# Design review: a nanobody against a PilT domain protein

An aspartate on a loop, set among mostly helical residues, marks the site on the target, a PilT domain protein, where this nanobody is modelled to sit. All structures and binding effects described here are computed estimates that still need experimental confirmation.

Target sequence: MESYVFDTYAVLGYFLDEPSAETIAGILELAKNNQIRLYMSWINVGEVYYIIQRRYDRKIAIELVENIKAWPIELIKVSHEQVIVAGDIKAKYPMSLGDSYVAALTIQVRGVLLTADKEFQQLENRIIKIKWLRKHR

Starting nanobody: QVQLQESGGGLVQPGGSLRLSCAASGSISSDYDMGWYRQAPGKQREPVAISFSKGGLLYAEPVKGRFTISRDNAQNKVYLQMNSLKPEDTAVYYCWLLDYEQFRRSWGQGTQVTVSS

Residues are numbered sequentially along each chain, not by an antibody scheme. The aspartate is target D17, which initially forms salt bridges with binder R45 and R105 and lies against binder Y37 and W107. Elsewhere, the binder's CDR2 meets target F15, I60 and N67, while its CDR3 reaches the helix carrying target L28, E29 and K32. Each candidate is made from the incumbent, the best design so far, and compared with it.

## The CDR2 and CDR3 contacts

With K54L, the predicted affinity for the target falls sharply. In the incumbent, this CDR2 lysine only grazes target N67 and A70, yet with leucine the nanobody has no reliable placement. Exposing a hydrophobic group where a charge used to be may be costly, but such light contacts do not explain so large a loss.

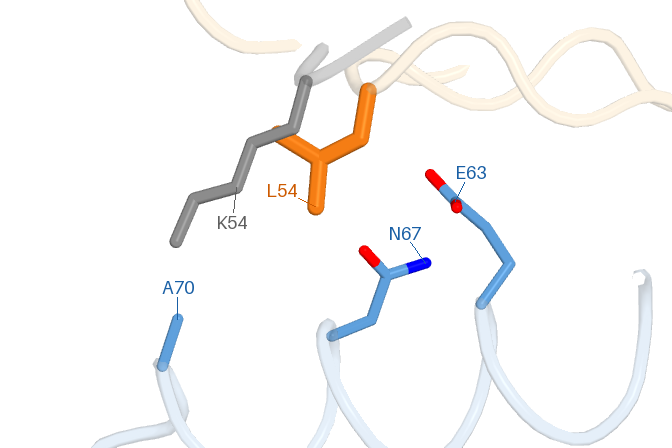
K54L is shown with the old side chain in gray, the new one in orange, and target E63, N67 and A70 in blue. Here and below, any dashes link polar atoms that lie close in one sampled model; some don't hold up in repeat predictions, and the text doesn't count them.

The combined L58F, Y100F and R105S mutations severely compromise predicted affinity. Beforehand, CDR2 residue L58 rests on target F15 and I60, and CDR3 residue Y100 brushes target K32, N67 and W71. Binder R105, also in CDR3, lies along target Y14 and A21 and pairs its charge with D17 and E22. The candidate has no dependable pose. Removing a cation from an acidic patch is a plausible cause, but no mutation is isolated.

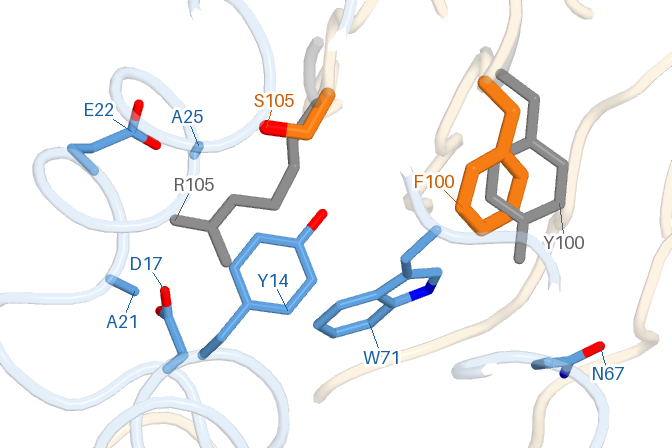
R105S and Y100F are overlaid on the earlier pose, near target Y14, D17, E22, N67 and W71.

In the F103I variant, the modelled interaction is greatly weakened. The CDR3 phenylalanine sits among target L28, K32, W71 and P72, and with isoleucine the complex cannot be modelled with confidence. A short, beta-branched side chain probably cannot cover this largely nonpolar surface as a flat ring does.

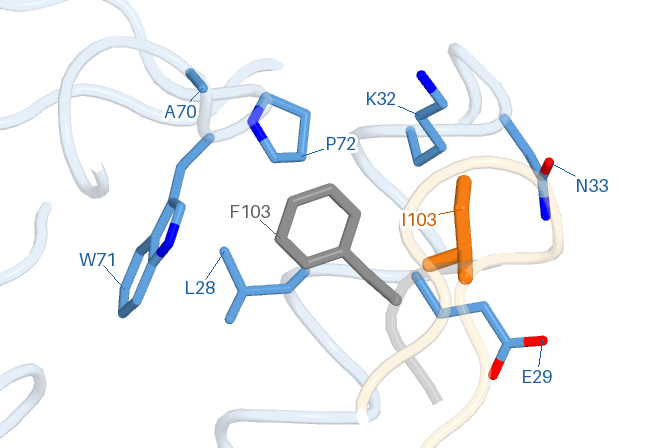
F103I is overlaid on the earlier pose, among target L28, K32, W71 and P72.

## Around target Y14 and D17

Relative to the incumbent, S53A, L98R and R105S together are predicted to strongly favor complex formation, and all three are carried forward. In CDR3, L98 simply leans on target Y14. Arginine keeps that contact, hydrogen-bonds to the Y14 backbone and forms a salt bridge with target D17. Binder S105 trades the former arginine's packing and salt bridges for a hydrogen bond to D17, while A53 in CDR2 just reaches target E63, where serine had no steady contact.

The pose also shifts. Binder Y37 moves its hydrogen bond from the backbone of target F15 to that of L16, and the backbone of binder K54 bonds to target E63. Framework residues R45 and P47 release target D17 and L16, respectively. R98 may supply the charge that R105S removes, but the gain belongs to the combination.

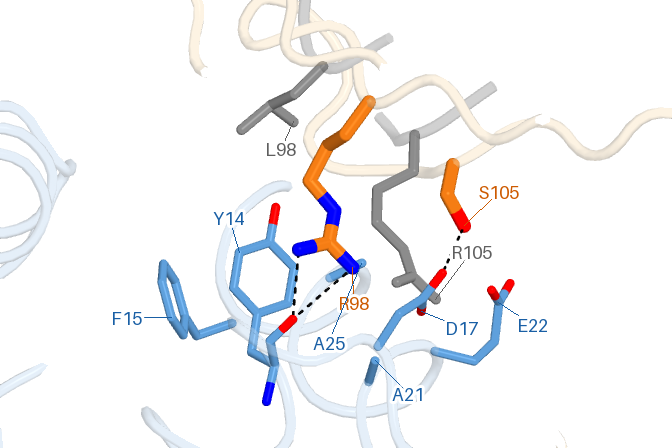
R105S and L98R are shown with target Y14, F15, D17 and E22.

The computed effect of L57Y, L58T and R98Y on binding is highly unfavorable. In the new incumbent, CDR2 residue L57 skims target D57 and I60, and binder L58 now rests on target Y56. The candidate finds no convincing pose. Tyrosine cannot replace the salt bridge from binder R98 to target D17, although the CDR2 mutations may share responsibility.

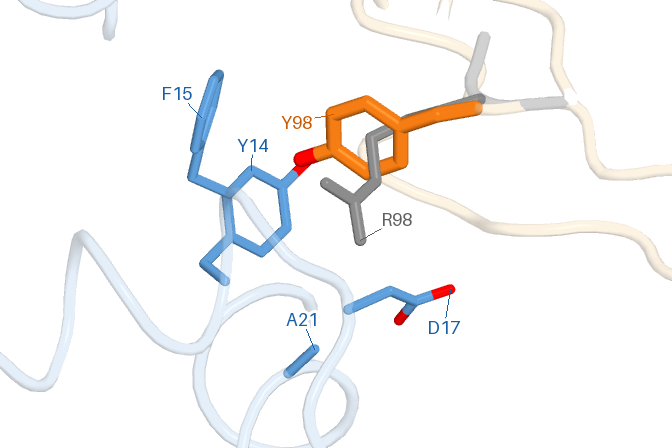
R98Y is overlaid on the earlier pose, beside target Y14, F15, D17 and A21.

## The surfaces at target K32 and Y56

With E101D, predicted affinity stays about where it was, and the incumbent is retained. This CDR3 residue keeps its backbone hydrogen bond to target K32, but the shorter acid loses the salt bridge to that lysine. The ion pair appears to contribute little, as is common when water competes for both charges.

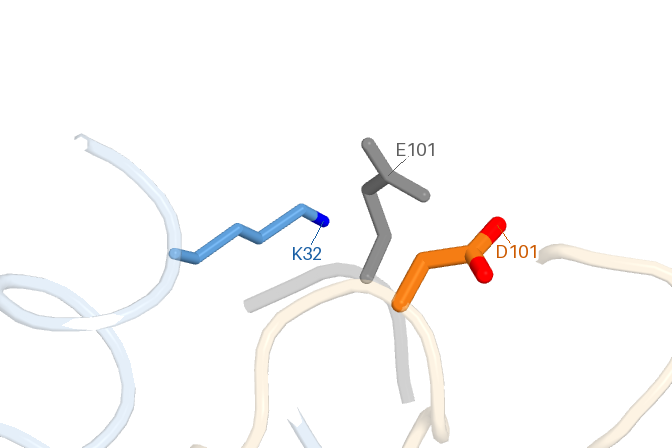
E101D is shown beside target K32.

The F103L mutation compromises predicted affinity. In the current pose, the ring contacts target A25, L28, K32 and P72. Leucine keeps the backbone hydrogen bond to target Y14 and lies against L28 and E29, but gives up A25, K32 and P72. Hydrophobic character alone seems insufficient without the breadth of a ring.

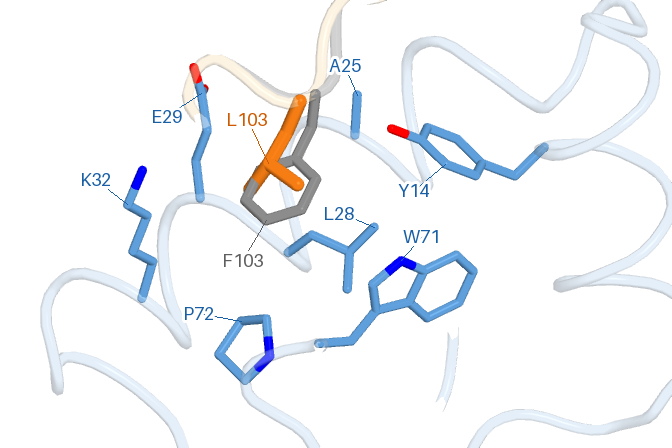
F103L is shown among target Y14, A25, L28, E29, K32 and P72.

In the L58D variant, the computed interaction is much weaker. Aspartate still meets target Y56, but it brings a charge to a nonpolar contact, probably at a cost in lost hydration. Binder Y37 also loses its hold on target L16 and D17, and new contacts between binder R98 and target F15 do not compensate.

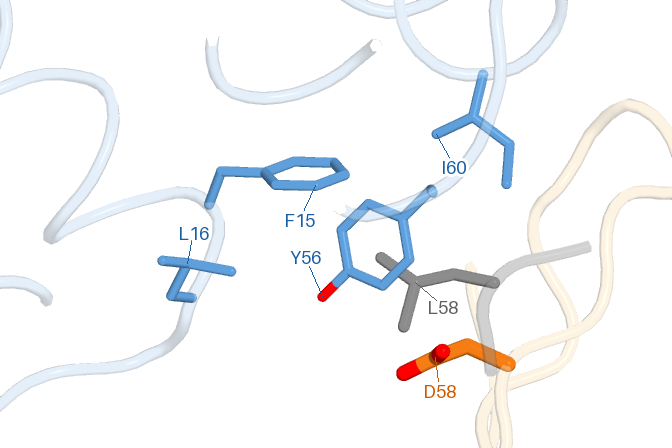
L58D is shown with target F15, L16, Y56 and I60.

Relative to the incumbent, F103Y seems to favor complex formation in the model, and it is carried forward. Tyrosine preserves the backbone hydrogen bond to target Y14 and the packing against A25, L28 and K32, while exchanging P72 for E29. A ring with a polar tip may suit a surface bordered by charged residues, although no hydrogen bond from the hydroxyl is evident.

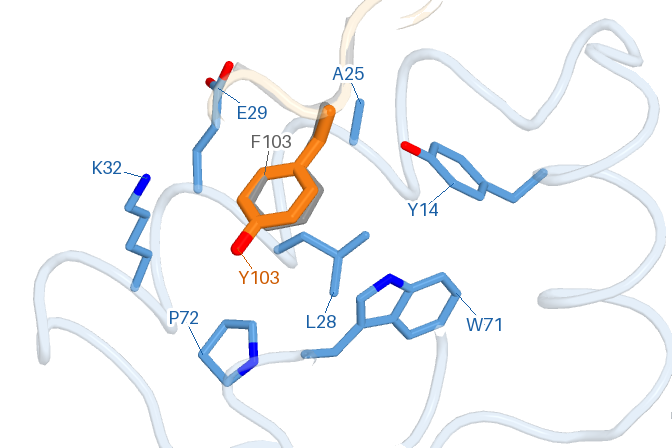
F103Y is shown among target Y14, A25, L28, E29, K32 and P72.

## CDR2 and the helix carrying target E63

The predicted effect of L57H on binding is unfavorable. Leucine lightly touches target D57 and I60, and histidine grazes only I60. Binder Y103 gains contact with target Y14, but the backbone bond from binder K54 to target E63 disappears, as does the packing of binder Y100 on target N67. The cost may therefore be indirect, even though binder D33 no longer sits close to the like charge of E63.

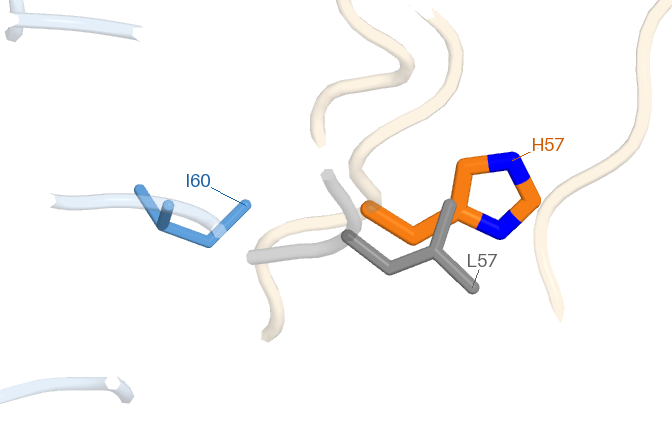
L57H is shown beside target I60.

With G55D, the modelled affinity falls. Both glycine and aspartate at this CDR2 position make only glancing contact with target K59 and E63, and the close approach of binder D33 to E63 is lost. These contacts do not explain the decline. The loop may need glycine's flexibility, or may tolerate another acid poorly near E63.

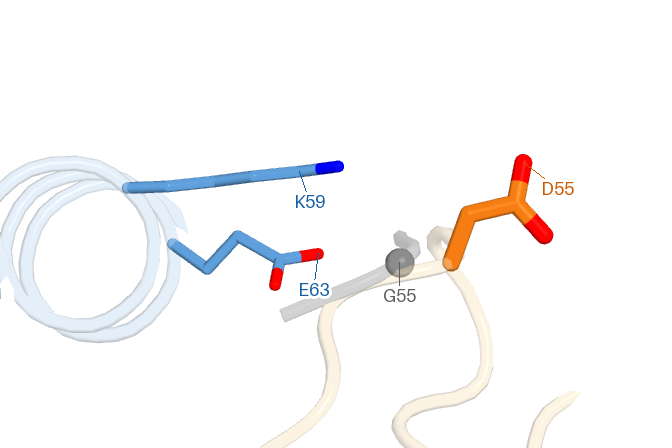
G55D is shown with target K59 and E63.

The F52H mutation leaves predicted affinity roughly unchanged and is not kept. The CDR2 phenylalanine lies across target I60, E63 and L64. Histidine gives up L64 but hydrogen-bonds to target E63 and N67, while binder K54 loses its backbone bond to E63. Polar gains appear to balance the losses.

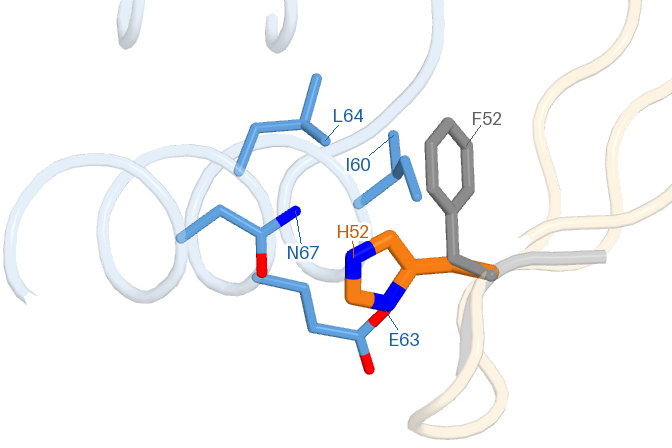
F52H is shown with target I60, E63, L64 and N67.

## The flanks at target E29 and Y56

In the variant combining L58P, R98S and R104K, the predicted interaction is greatly weakened. The incumbent's R104, in CDR3, forms salt bridges with target E22 and E29 and rests against A25 and E29. Lysine retains that charge, but serine removes the cation facing target D17, and proline constrains the binder backbone beside target Y56. No reliable pose emerges, and any of these mutations could contribute.

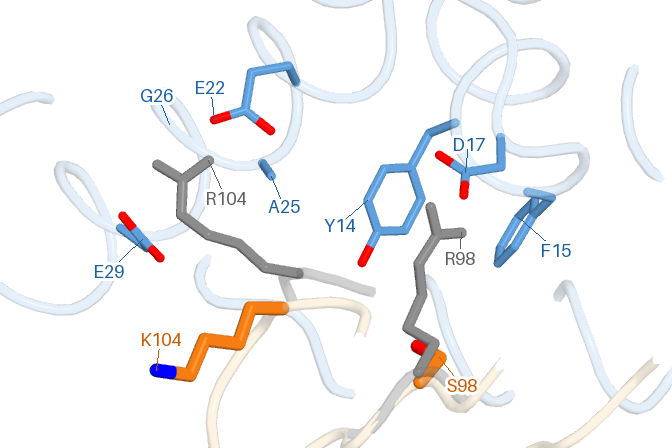
R98S and R104K are overlaid on the earlier pose, near target Y14, D17, E22 and E29.

Relative to the incumbent, L57M, L58H and R104N are predicted to strongly disfavor complex formation. Methionine replaces a leucine with only marginal contacts, histidine puts a polar ring where leucine met target Y56, and asparagine cannot form salt bridges with target E22 and E29. The placement becomes uncertain even with binder R98 intact, suggesting that this arginine alone is not enough.

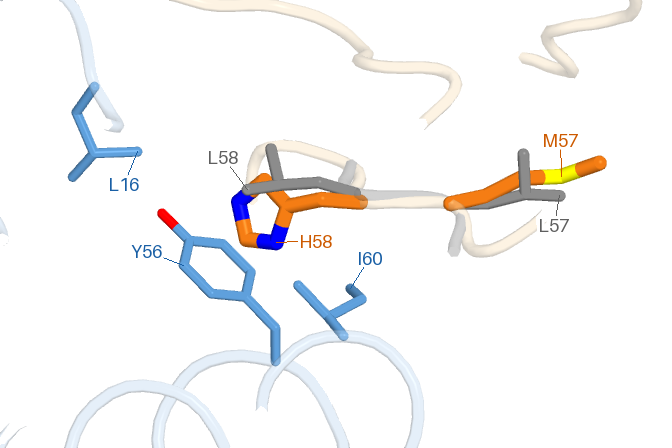
L58H and L57M are overlaid on the earlier pose, beside target L16, Y56 and I60.

## Along CDR3

The computed effect of Y100N on binding is favorable, and this candidate becomes the incumbent. Tyrosine packs against target N67 and hydrogen-bonds to it, whereas asparagine makes no steady contact with the target. Elsewhere, binder R98 gains a hydrogen bond to the backbone of target F15, and binder Y103 settles against target Y14. The smaller residue may let CDR3 seat more closely.

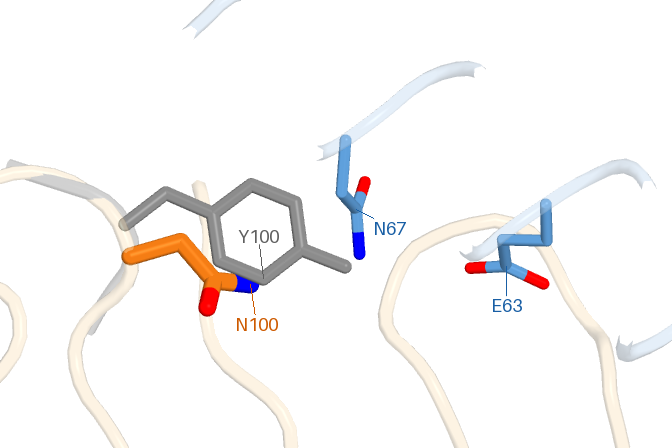
Y100N is shown with target E63 and N67.

With Y103I, predicted affinity falls steeply. Isoleucine still touches target Y14, A25 and L28, but loses E29, K32 and the backbone hydrogen bond to Y14. Binder R98 also loses its salt bridge to target D17, and binder W96 its packing there. As with F103I, removing the ring appears to unsettle more than its immediate surroundings.

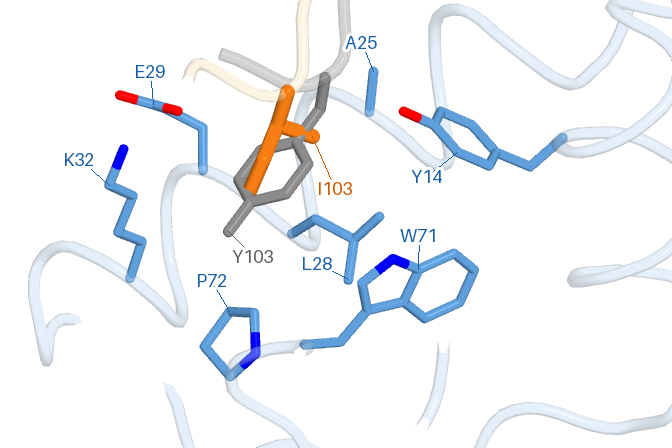
Y103I is shown among target Y14, A25, L28, E29 and K32.

The combined L58N, E101Y and R104G mutations severely compromise predicted affinity. In the incumbent, L58 rests on target Y56, the E101 backbone bonds to target K32, and R104 contacts target A25 and pairs with E29. The candidate cannot be placed with confidence. Glycine removes the arginine's side chain, asparagine makes a nonpolar contact polar, and tyrosine adds bulk, but their effects cannot be separated.

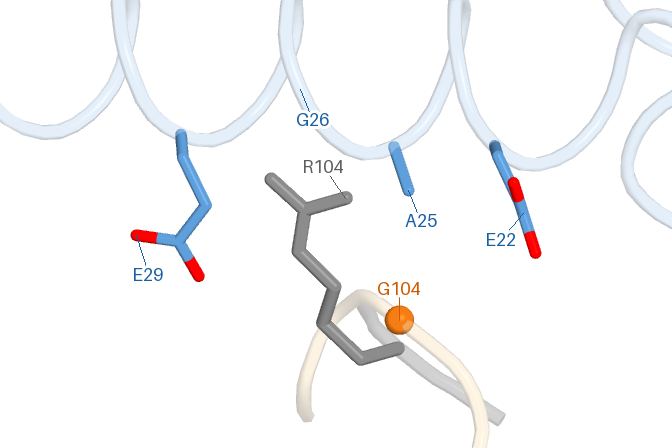
R104G is shown with target E22, A25, G26 and E29.

## The interface as a whole

The best design carries S53A, L98R, Y100N, F103Y and R105S. Its predicted binding is far better than that of the starting nanobody, and its interface is modelled with confidence.

Final nanobody: QVQLQESGGGLVQPGGSLRLSCAASGSISSDYDMGWYRQAPGKQREPVAISFAKGGLLYAEPVKGRFTISRDNAQNKVYLQMNSLKPEDTAVYYCWLRDNEQYRSSWGQGTQVTVSS

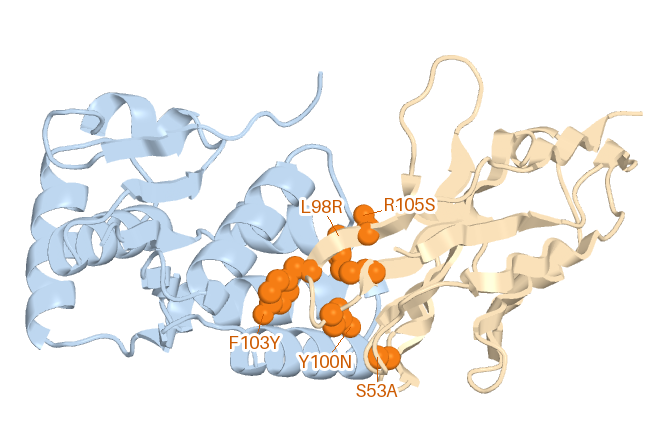
The final complex is shown with the target in pale blue, the binder in pale orange, and side chains that differ from the start as orange spheres.

The predictions favor a binder that surrounds target D17 and the neighbouring backbone with complementary polar groups. Binder R98 supplies the positive charge and bonds to the backbone of target Y14 and F15. Binder W96 and S105 hydrogen-bond to D17, and binder Y37 bonds to the backbone of target L16. Arginine also suits binder position 104, opposite target E29, although the evidence for both arginines comes only from combined mutations.

The clearest preference is for an aromatic ring at binder position 103, spanning target Y14, A25, L28, E29 and K32, with tyrosine ahead of phenylalanine. At binder position 100, the smaller asparagine is preferred to tyrosine, while position 101 accepts either acid. In CDR2, the predictions favor leucine at 58 against target Y56 and accept phenylalanine or histidine at 52. The backbone of binder A53, K54 and G56 engages target E63.

The changes predicted to be worth avoiding are leucine or isoleucine at binder position 103, aspartate at 55 or 58, histidine at 57 and leucine at 54. The results at 54, 55 and 57 suggest caution even with CDR2 residues that hardly touch the target.